# Designing an antibody Fv against an archaeal eL8/eL30/eS12/Gadd45 domain

The target is a ribosomal protein eL8/eL30/eS12/Gadd45 domain-containing protein from unclassified Candidatus Altiarchaeales.

Target sequence: MKKLTKNLDIMLKTGEALMGSNSVMKRLLTGKAKLVLFTENCPDDIKERVVYYSRLAKTPCHEIKASSLELGSMCKTQYPVSVMAIINQGDSEITELFK

Starting Fv, with the heavy chain (HC) and light chain (LC) each numbered sequentially: VH: QVQLQQSGPGLVKPSGTLSLTCAVSGASISEYSDESWVRQSPGRGLEWIGGIVGLEKTYYSPSLKSRVTMSVDQPKNQFSLHLTSVTAADTAVYYCARGEVGNFYWGQGTLVTVSS VL: DIQLTQSPSSLSVSVGDRVTITCRASQAIDLFLAWYQQKPGKAPKLLLYAVDTLQSGVPSRFSGSGSGTDFTLTISSLQPEDFATYYCQHYFYKLFFGGGTKVEIK

Predicted starting complex, target first:
Amino acid sequence: MKKLTKNLDIMLKTGEALMGSNSVMKRLLTGKAKLVLFTENCPDDIKERVVYYSRLAKTPCHEIKASSLELGSMCKTQYPVSVMAIINQGDSEITELFK
Amino acid sequence: QVQLQQSGPGLVKPSGTLSLTCAVSGASISEYSDESWVRQSPGRGLEWIGGIVGLEKTYYSPSLKSRVTMSVDQPKNQFSLHLTSVTAADTAVYYCARGEVGNFYWGQGTLVTVSS
Amino acid sequence: DIQLTQSPSSLSVSVGDRVTITCRASQAIDLFLAWYQQKPGKAPKLLLYAVDTLQSGVPSRFSGSGSGTDFTLTISSLQPEDFATYYCQHYFYKLFFGGGTKVEIK
Repeated sequence: MKKLTKNLDIMLKTGEALMGSNSVMKRLLTGKAKLVLFTENCPDDIKERVVYYSRLAKTPCHEIKASSLELGSMCKTQYPVSVMAIINQGDSEITELFK
Repeated sequence: QVQLQQSGPGLVKPSGTLSLTCAVSGASISEYSDESWVRQSPGRGLEWIGGIVGLEKTYYSPSLKSRVTMSVDQPKNQFSLHLTSVTAADTAVYYCARGEVGNFYWGQGTLVTVSS
Repeated sequence: DIQLTQSPSSLSVSVGDRVTITCRASQAIDLFLAWYQQKPGKAPKLLLYAVDTLQSGVPSRFSGSGSGTDFTLTISSLQPEDFATYYCQHYFYKLFFGGGTKVEIK
């Protein structure tokens, strides 16, 4: 959790991410995401679709031990985030956390 | 570019078995792709027969489940359809298909006629 | 399972007409909706994917829109080669097809 928060901070400062199920799904259609993360409380229907389409996109996809409120807070958003895509990890090691 | 090439007989006797094969070129059949069979009776809409999801699980249309099997030959990069106990109602154009993210590829179609 | 309901089932139209075809899903689907064109004796041809993204080589007179459960294919000015049957499709473990819309010459 502390390593995830640190890497999210670095990634958001030096890289690029998309937040929200619609933005993530649209990016998956092009296959240009590096990593997809979803929260413990991600609605089951969204989680199932994210996992299914991430496989077809050959994009690593992982559940994190956090709520959508916690992920939103880690990303310094004004709203809960249940799904996010890492487009460019920048200087972070965020993709390494999920090997 | 991904291409799907179908092969198999276009004429099958009643109560026989319809057997078709789809060869994939330009991509591999893998855990990252889905393979499907669809048919279309003359003048009618498209009917899903079944699909293989990522080499892991096979789903069949409920109306055909008792008579249909599908398989993959990974070394040959081919997938196949078998439909047993055919009747005239199974006369249709059969298509193989491959699903990738954002896109879907179709074979050329095979008219299969069930006739004595 | 998801059901896709297309309307209308057929249209009688003239060259130059604006054509609108709708597809309604029985439950909300994400952006994974495609539109196909099929001419007699041919396999379906992909026109649009991801609701509104044109496939390479498809004329810009074809466009798509919609979200949630309601989706639309529009042909801004029908050409002679556009007389065909059109299908919407969603893909999630299984294939889900609309019933088709036949666009015929008036």

All structures and binding effects here are computed predictions that only experiments could confirm.

## Aromatic residues in CDR-H1 and CDR-L3

The first variant, HC Tyr32Ile, is disfavored by the calculation. Isoleucine lies against target Arg55 and Lys58 just as tyrosine does, and LC Asp30 even gains a hydrogen bond to target Tyr53. The contacts alone don't explain the result, though an aromatic face may suit these long, positively charged side chains better than a branched aliphatic group.

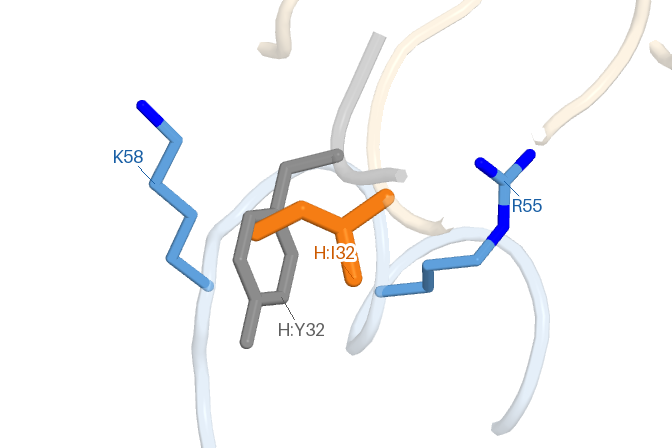
HC Tyr32Ile beside target Arg55 and Lys58, with the old side chain in gray, the new one in orange and target residues in blue. Only one of the repeated predictions is pictured each time, with dashes for its possible hydrogen bonds; the discussion ignores those that don't recur across predictions.

The calculation also disfavors LC Phe92Met. The phenylalanine in CDR-L3 nestles among target Glu48, Arg49, Tyr52 and Tyr53, a helical surface. Methionine keeps the other partners but loses Tyr53, and new contacts to target Arg49 from LC Asp30 and Phe32 fail to compensate. A broad, rigid ring probably fills this space better than a flexible chain.

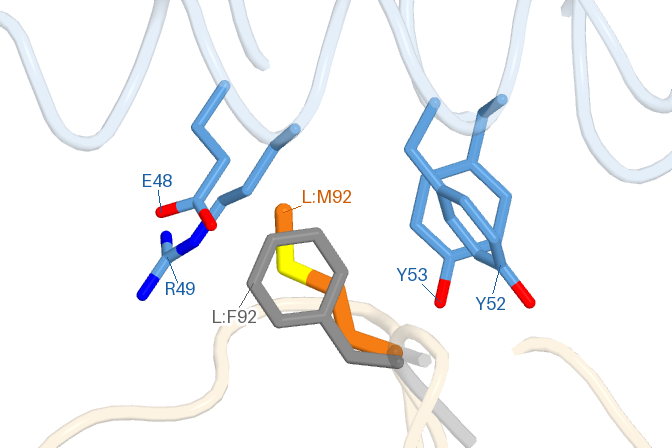
LC Phe92Met with target Glu48, Arg49, Tyr52 and Tyr53.

## Around target Tyr52, Arg55 and Leu56

HC Gly99Ile is favored by the calculation and is carried forward. This CDR-H3 position only grazes target Leu56, before and after. What changes is LC Tyr91, which now rests against target Tyr52 and Tyr53. The benefit may be indirect, with isoleucine stiffening the loop or supporting its neighbors.

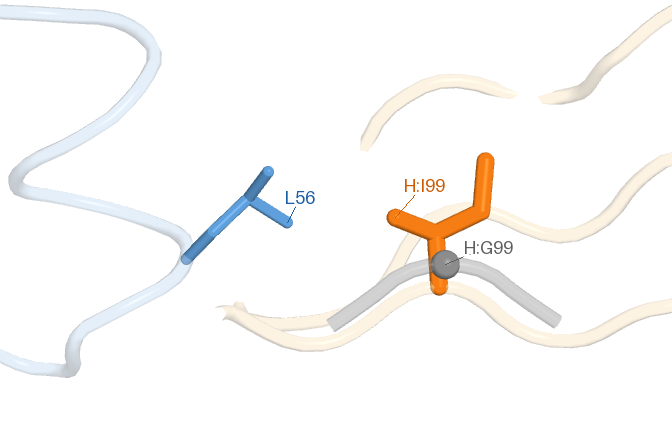
HC Gly99Ile near target Leu56.

Combining HC Ser33Ala, Asp34Ser and Val53Pro gives a variant that the calculation disfavors relative to the best design so far. HC Asp34 forms a salt bridge with target Arg55 and a hydrogen bond to target Tyr52, and serine keeps neither. HC Ala33 remains peripheral, HC Pro53 settles against Tyr52, and HC Glu56 picks up a salt bridge to Arg55. Meanwhile, LC Tyr91 loses its hold on both target tyrosines. Removing the aspartate is a plausible cause, but these substitutions cannot be judged separately.

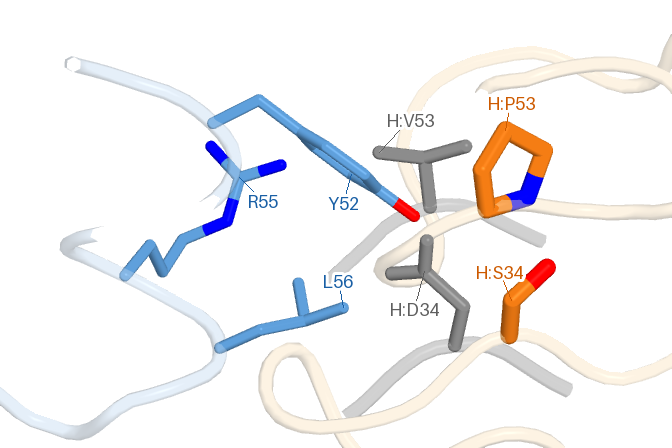
HC Asp34Ser and Val53Pro with target Tyr52, Arg55 and Leu56.

## The LC framework, CDR-H2 and CDR-L1

The framework substitution LC Tyr49Pro is favored by the calculation and joins HC Ile99 in the best design so far. Tyrosine only brushes target Leu29 and Thr30, and proline makes no lasting contact in this model. Elsewhere, HC Val101 reaches target Leu28 and LC Asp30 leans on and hydrogen bonds to target Tyr53, while LC Tyr93 lets go of target Glu48. Removing the bulky ring may let the Fv seat itself differently.

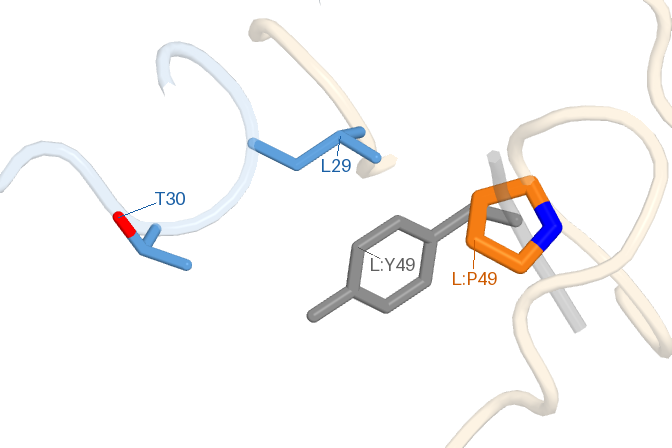
LC Tyr49Pro near target Leu29 and Thr30.

With HC Val53Asp, the calculation shows no clear preference, so valine stays. This CDR-H2 position sits at the fringe of target Tyr52 and Arg55. Aspartate remains loosely near Arg55 without forming a salt bridge, and HC Tyr32 loses its contact with that arginine. Placing a negative charge near a positive one does not guarantee a useful pair.

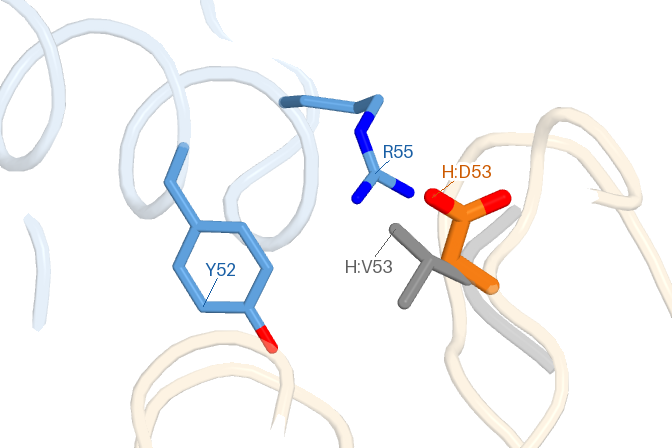
HC Val53Asp near target Tyr52 and Arg55.

LC Ala28Val is likewise neutral in the calculation and is not kept. Both residues make only glancing contact with target Arg49, so the extra methyl groups appear to have little to bury against.

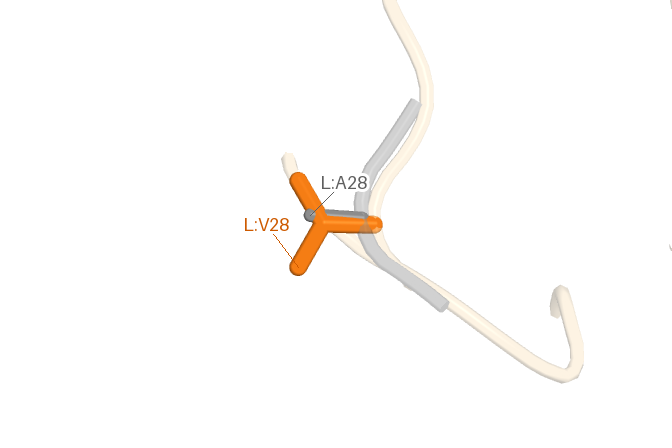
LC Ala28Val, with no target residue close enough to be drawn.

HC Gly54Tyr is neither favored nor disfavored, and glycine is retained. The new ring does lie against target Arg55, which glycine hardly reaches. Any gain may be offset by the loss of glycine's backbone freedom in CDR-H2, although the contacts cannot establish that.

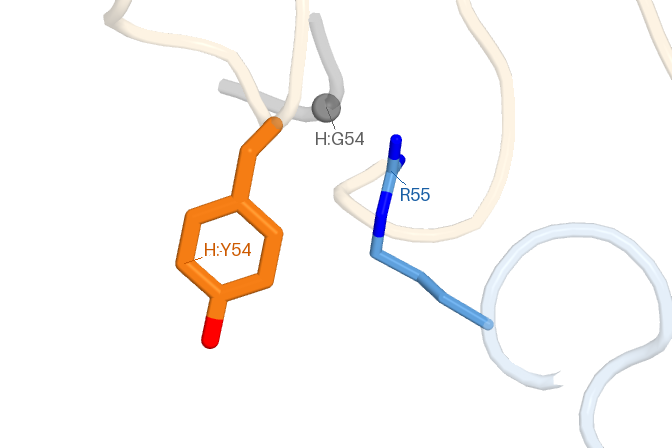
HC Gly54Tyr beside target Arg55.

The calculation disfavors LC Ile29Glu. Isoleucine is only marginally in contact with target Arg49, and glutamate makes no stable contact at all. Its neighbor LC Asp30 loses its packing with target Met25 and Arg49 and its hydrogen bond to Tyr53, while LC Tyr93 regains target Glu48. Position 29 often points inward to anchor CDR-L1, so a charge here may disturb the loop's shape.

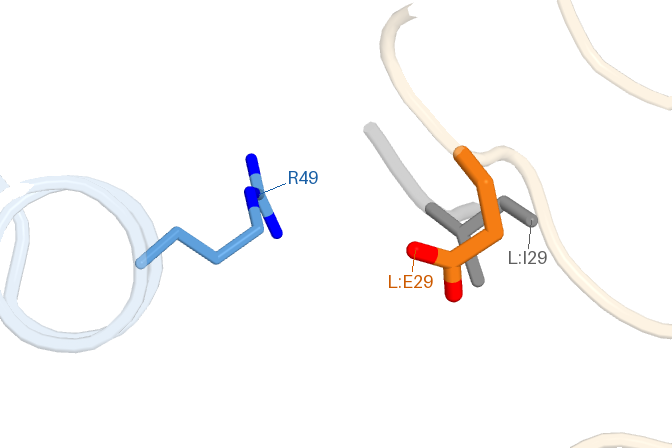
LC Ile29Glu near target Arg49.

## The light-chain loops along the target helices

LC Phe92Gly is strongly disfavored by the calculation. The ring's packing with target Glu48, Arg49, Tyr52 and Tyr53 disappears, leaving a backbone hydrogen bond to Tyr52. The losses spread, as HC Val101 parts from target Leu28, LC Asp30 stops packing with Tyr53, and LC Leu31 leaves Met25. With methionine costing something and glycine much more, the phenylalanine looks like an anchor for the interface.

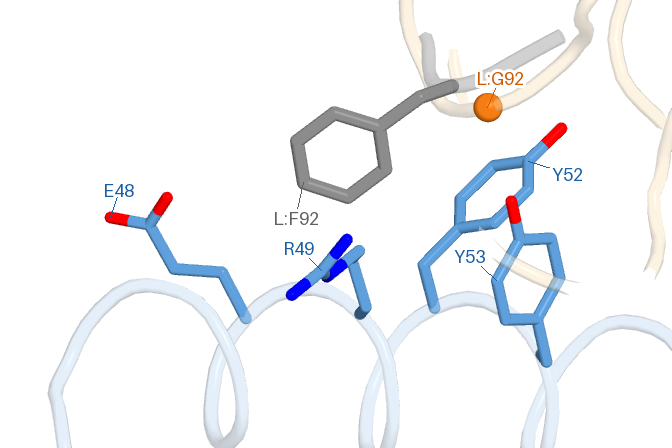
LC Phe92Gly with target Glu48, Arg49, Tyr52 and Tyr53.

For LC Asp30Gly, the computed result is essentially unchanged, and aspartate stays. Yet the aspartate lies against target Met25, Arg49 and Tyr53, with a salt bridge to Arg49 and a hydrogen bond to Tyr53, and glycine keeps none of this. HC Val101 also loses target Leu28, and LC Leu31 loses Met25.

The contacts don't account for this tolerance, though polar interactions often barely repay the cost of shedding water. It also suggests that the Ile29Glu penalty involves more than lost Asp30 contacts.

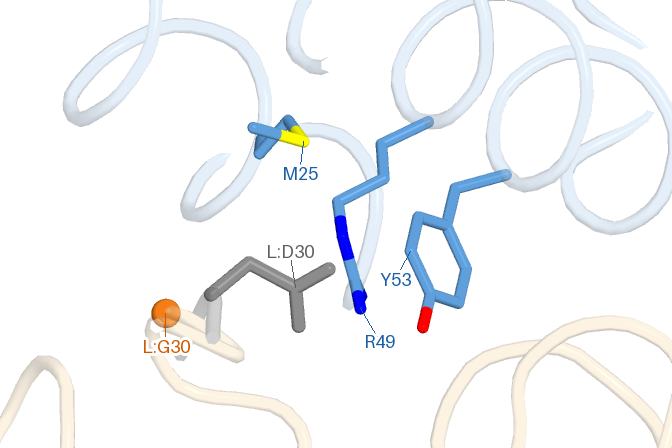
LC Asp30Gly with target Met25, Arg49 and Tyr53.

LC Thr53Ser makes no real difference to the calculation and is not adopted. Threonine in CDR-L2 skims target Lys26 and Leu29, and serine skims only Leu29. The missing methyl group seems to contribute little at this edge.

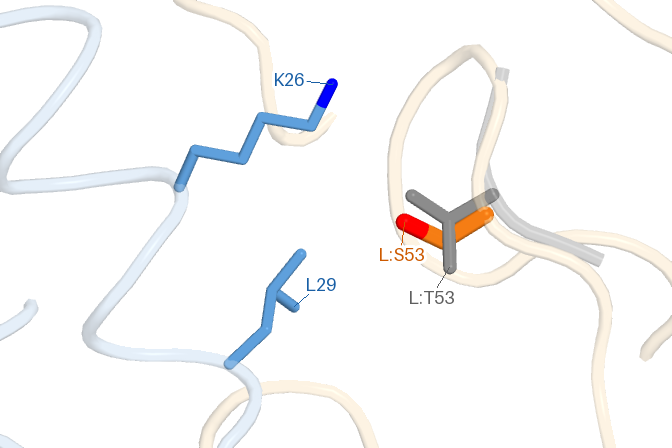
LC Thr53Ser near target Lys26 and Leu29.

## CDR-H3 and CDR-L3

A variant carrying HC Gly102Val, LC Ile29Tyr and LC Tyr93Val is disfavored by the calculation. HC Val102 gains packing with target Leu29 and Thr30, where glycine scarcely reaches Leu29. LC Val93 preserves both the packing and the backbone hydrogen bond with target Tyr52. LC Tyr29 has no persistent target contact, LC Asp30 again loses its packing with target Met25 and Arg49, and HC Val101 loses Leu28. The resemblance to Ile29Glu hints at a disturbed CDR-L1, but no single substitution can be blamed.

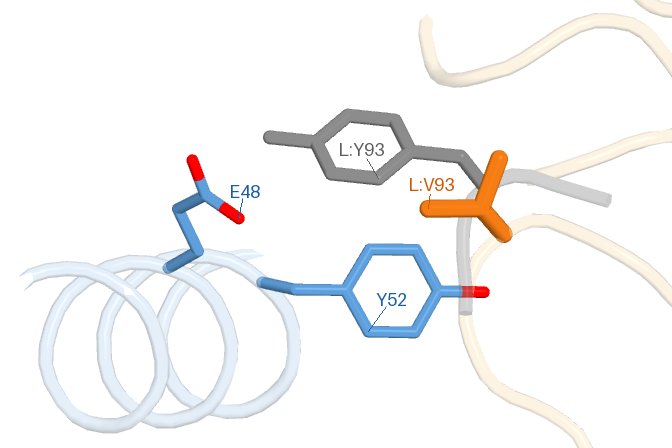
LC Tyr93Val with target Glu48 and Tyr52.

The calculation strongly disfavors LC Tyr91Phe, Phe92Pro and Tyr93Arg together. The original residues cover target Glu48, Arg49, Tyr52, Tyr53 and Leu56, with backbone hydrogen bonds from LC Tyr91 to Tyr53 and from LC Tyr93 to Tyr52. The variant cannot be placed on the target with confidence, so its contacts are unknown. Proline removes the ring at 92 and constrains the backbone, which could be damaging, but its effect is not isolated.

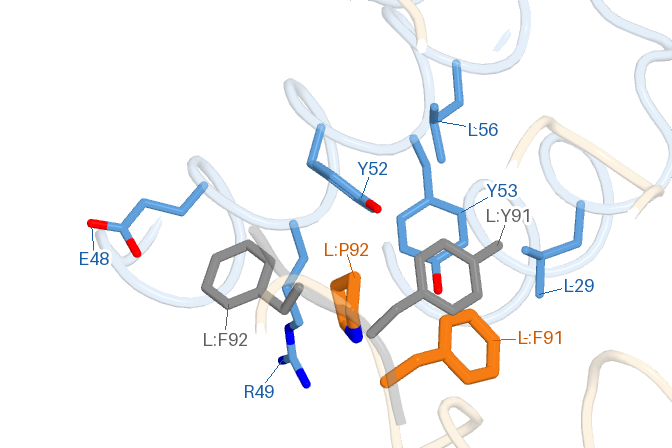
LC Phe92Pro and Tyr91Phe with target Leu29, Glu48, Arg49, Tyr52, Tyr53 and Leu56.

HC Val101Met, HC Gly102Leu and LC Tyr91Phe are jointly favored by the calculation, and all are kept. HC Val101 sits against target Leu28, Leu56 and Ala57. Methionine instead lies along Ala57 and the loop residue Lys58, and its backbone hydrogen bonds to the backbone of Leu56. HC Leu102 fills a largely hydrophobic patch formed by target Leu28, Leu29, Tyr53, Leu56 and Ala57, which glycine leaves almost untouched.

LC Phe91 keeps the tyrosine's contacts with target Tyr52, Tyr53 and Leu56, including the backbone hydrogen bond, so the hydroxyl appears dispensable. HC Asp34 and Ile99 also close in on target Leu56, while LC Ala50 loses Leu29 and LC Phe92 loses Tyr53. Better burial of the hydrophobic patch is a reasonable explanation, but the credit belongs to the set.

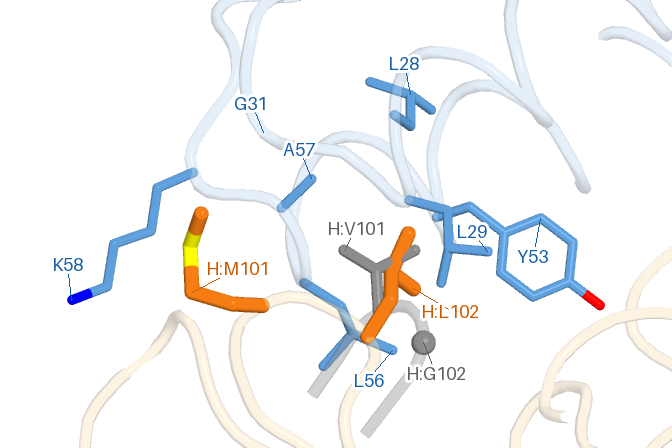
HC Val101Met and Gly102Leu with target Leu28, Leu29, Gly31, Tyr53, Leu56, Ala57 and Lys58, the old binder laid onto the new pose.

## The interface as a whole

This last variant is the best overall, combining HC Gly99Ile, Val101Met and Gly102Leu with LC Tyr49Pro and Tyr91Phe. The calculation strongly favors it over the starting Fv and models its interface with confidence.

Final sequence: VH: QVQLQQSGPGLVKPSGTLSLTCAVSGASISEYSDESWVRQSPGRGLEWIGGIVGLEKTYYSPSLKSRVTMSVDQPKNQFSLHLTSVTAADTAVYYCARIEMLNFYWGQGTLVTVSS VL: DIQLTQSPSSLSVSVGDRVTITCRASQAIDLFLAWYQQKPGKAPKLLLPAVDTLQSGVPSRFSGSGSGTDFTLTISSLQPEDFATYYCQHFFYKLFFGGGTKVEIK

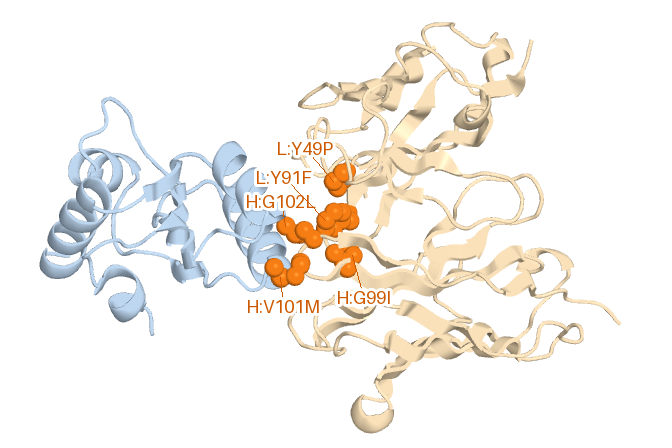
The final complex, with the target in pale blue, the binder in pale orange and side chains that differ from the start as orange spheres.

The predictions favor a binder that covers target Tyr52, Tyr53 and Leu56 and the adjoining Leu28 and Leu29 with hydrophobic side chains. In CDR-L3, that means phenylalanine at LC 92 and an aromatic ring at LC 91, with the backbone hydrogen bonds from LC 91 and 93 intact. In CDR-H3, they favor isoleucine at HC 99 and, as part of a combination, methionine at 101 and leucine at 102. Proline is preferred to tyrosine at LC 49.

Around target Arg55 and Lys58, the predictions favor tyrosine over isoleucine at HC 32 and, less certainly, keeping aspartate at HC 34. The final model also pairs HC Glu100 with target Lys58 and LC Asp52 with target Lys26, though neither is tested by substitution. The single substitutions at HC 53 and 54 and LC 28, 30 and 53 offer no predicted gain. The changes to avoid are removing the ring at LC 92, replacing LC Ile29 with a charged or possibly a bulky residue, and rewriting the tip of CDR-L3 all at once.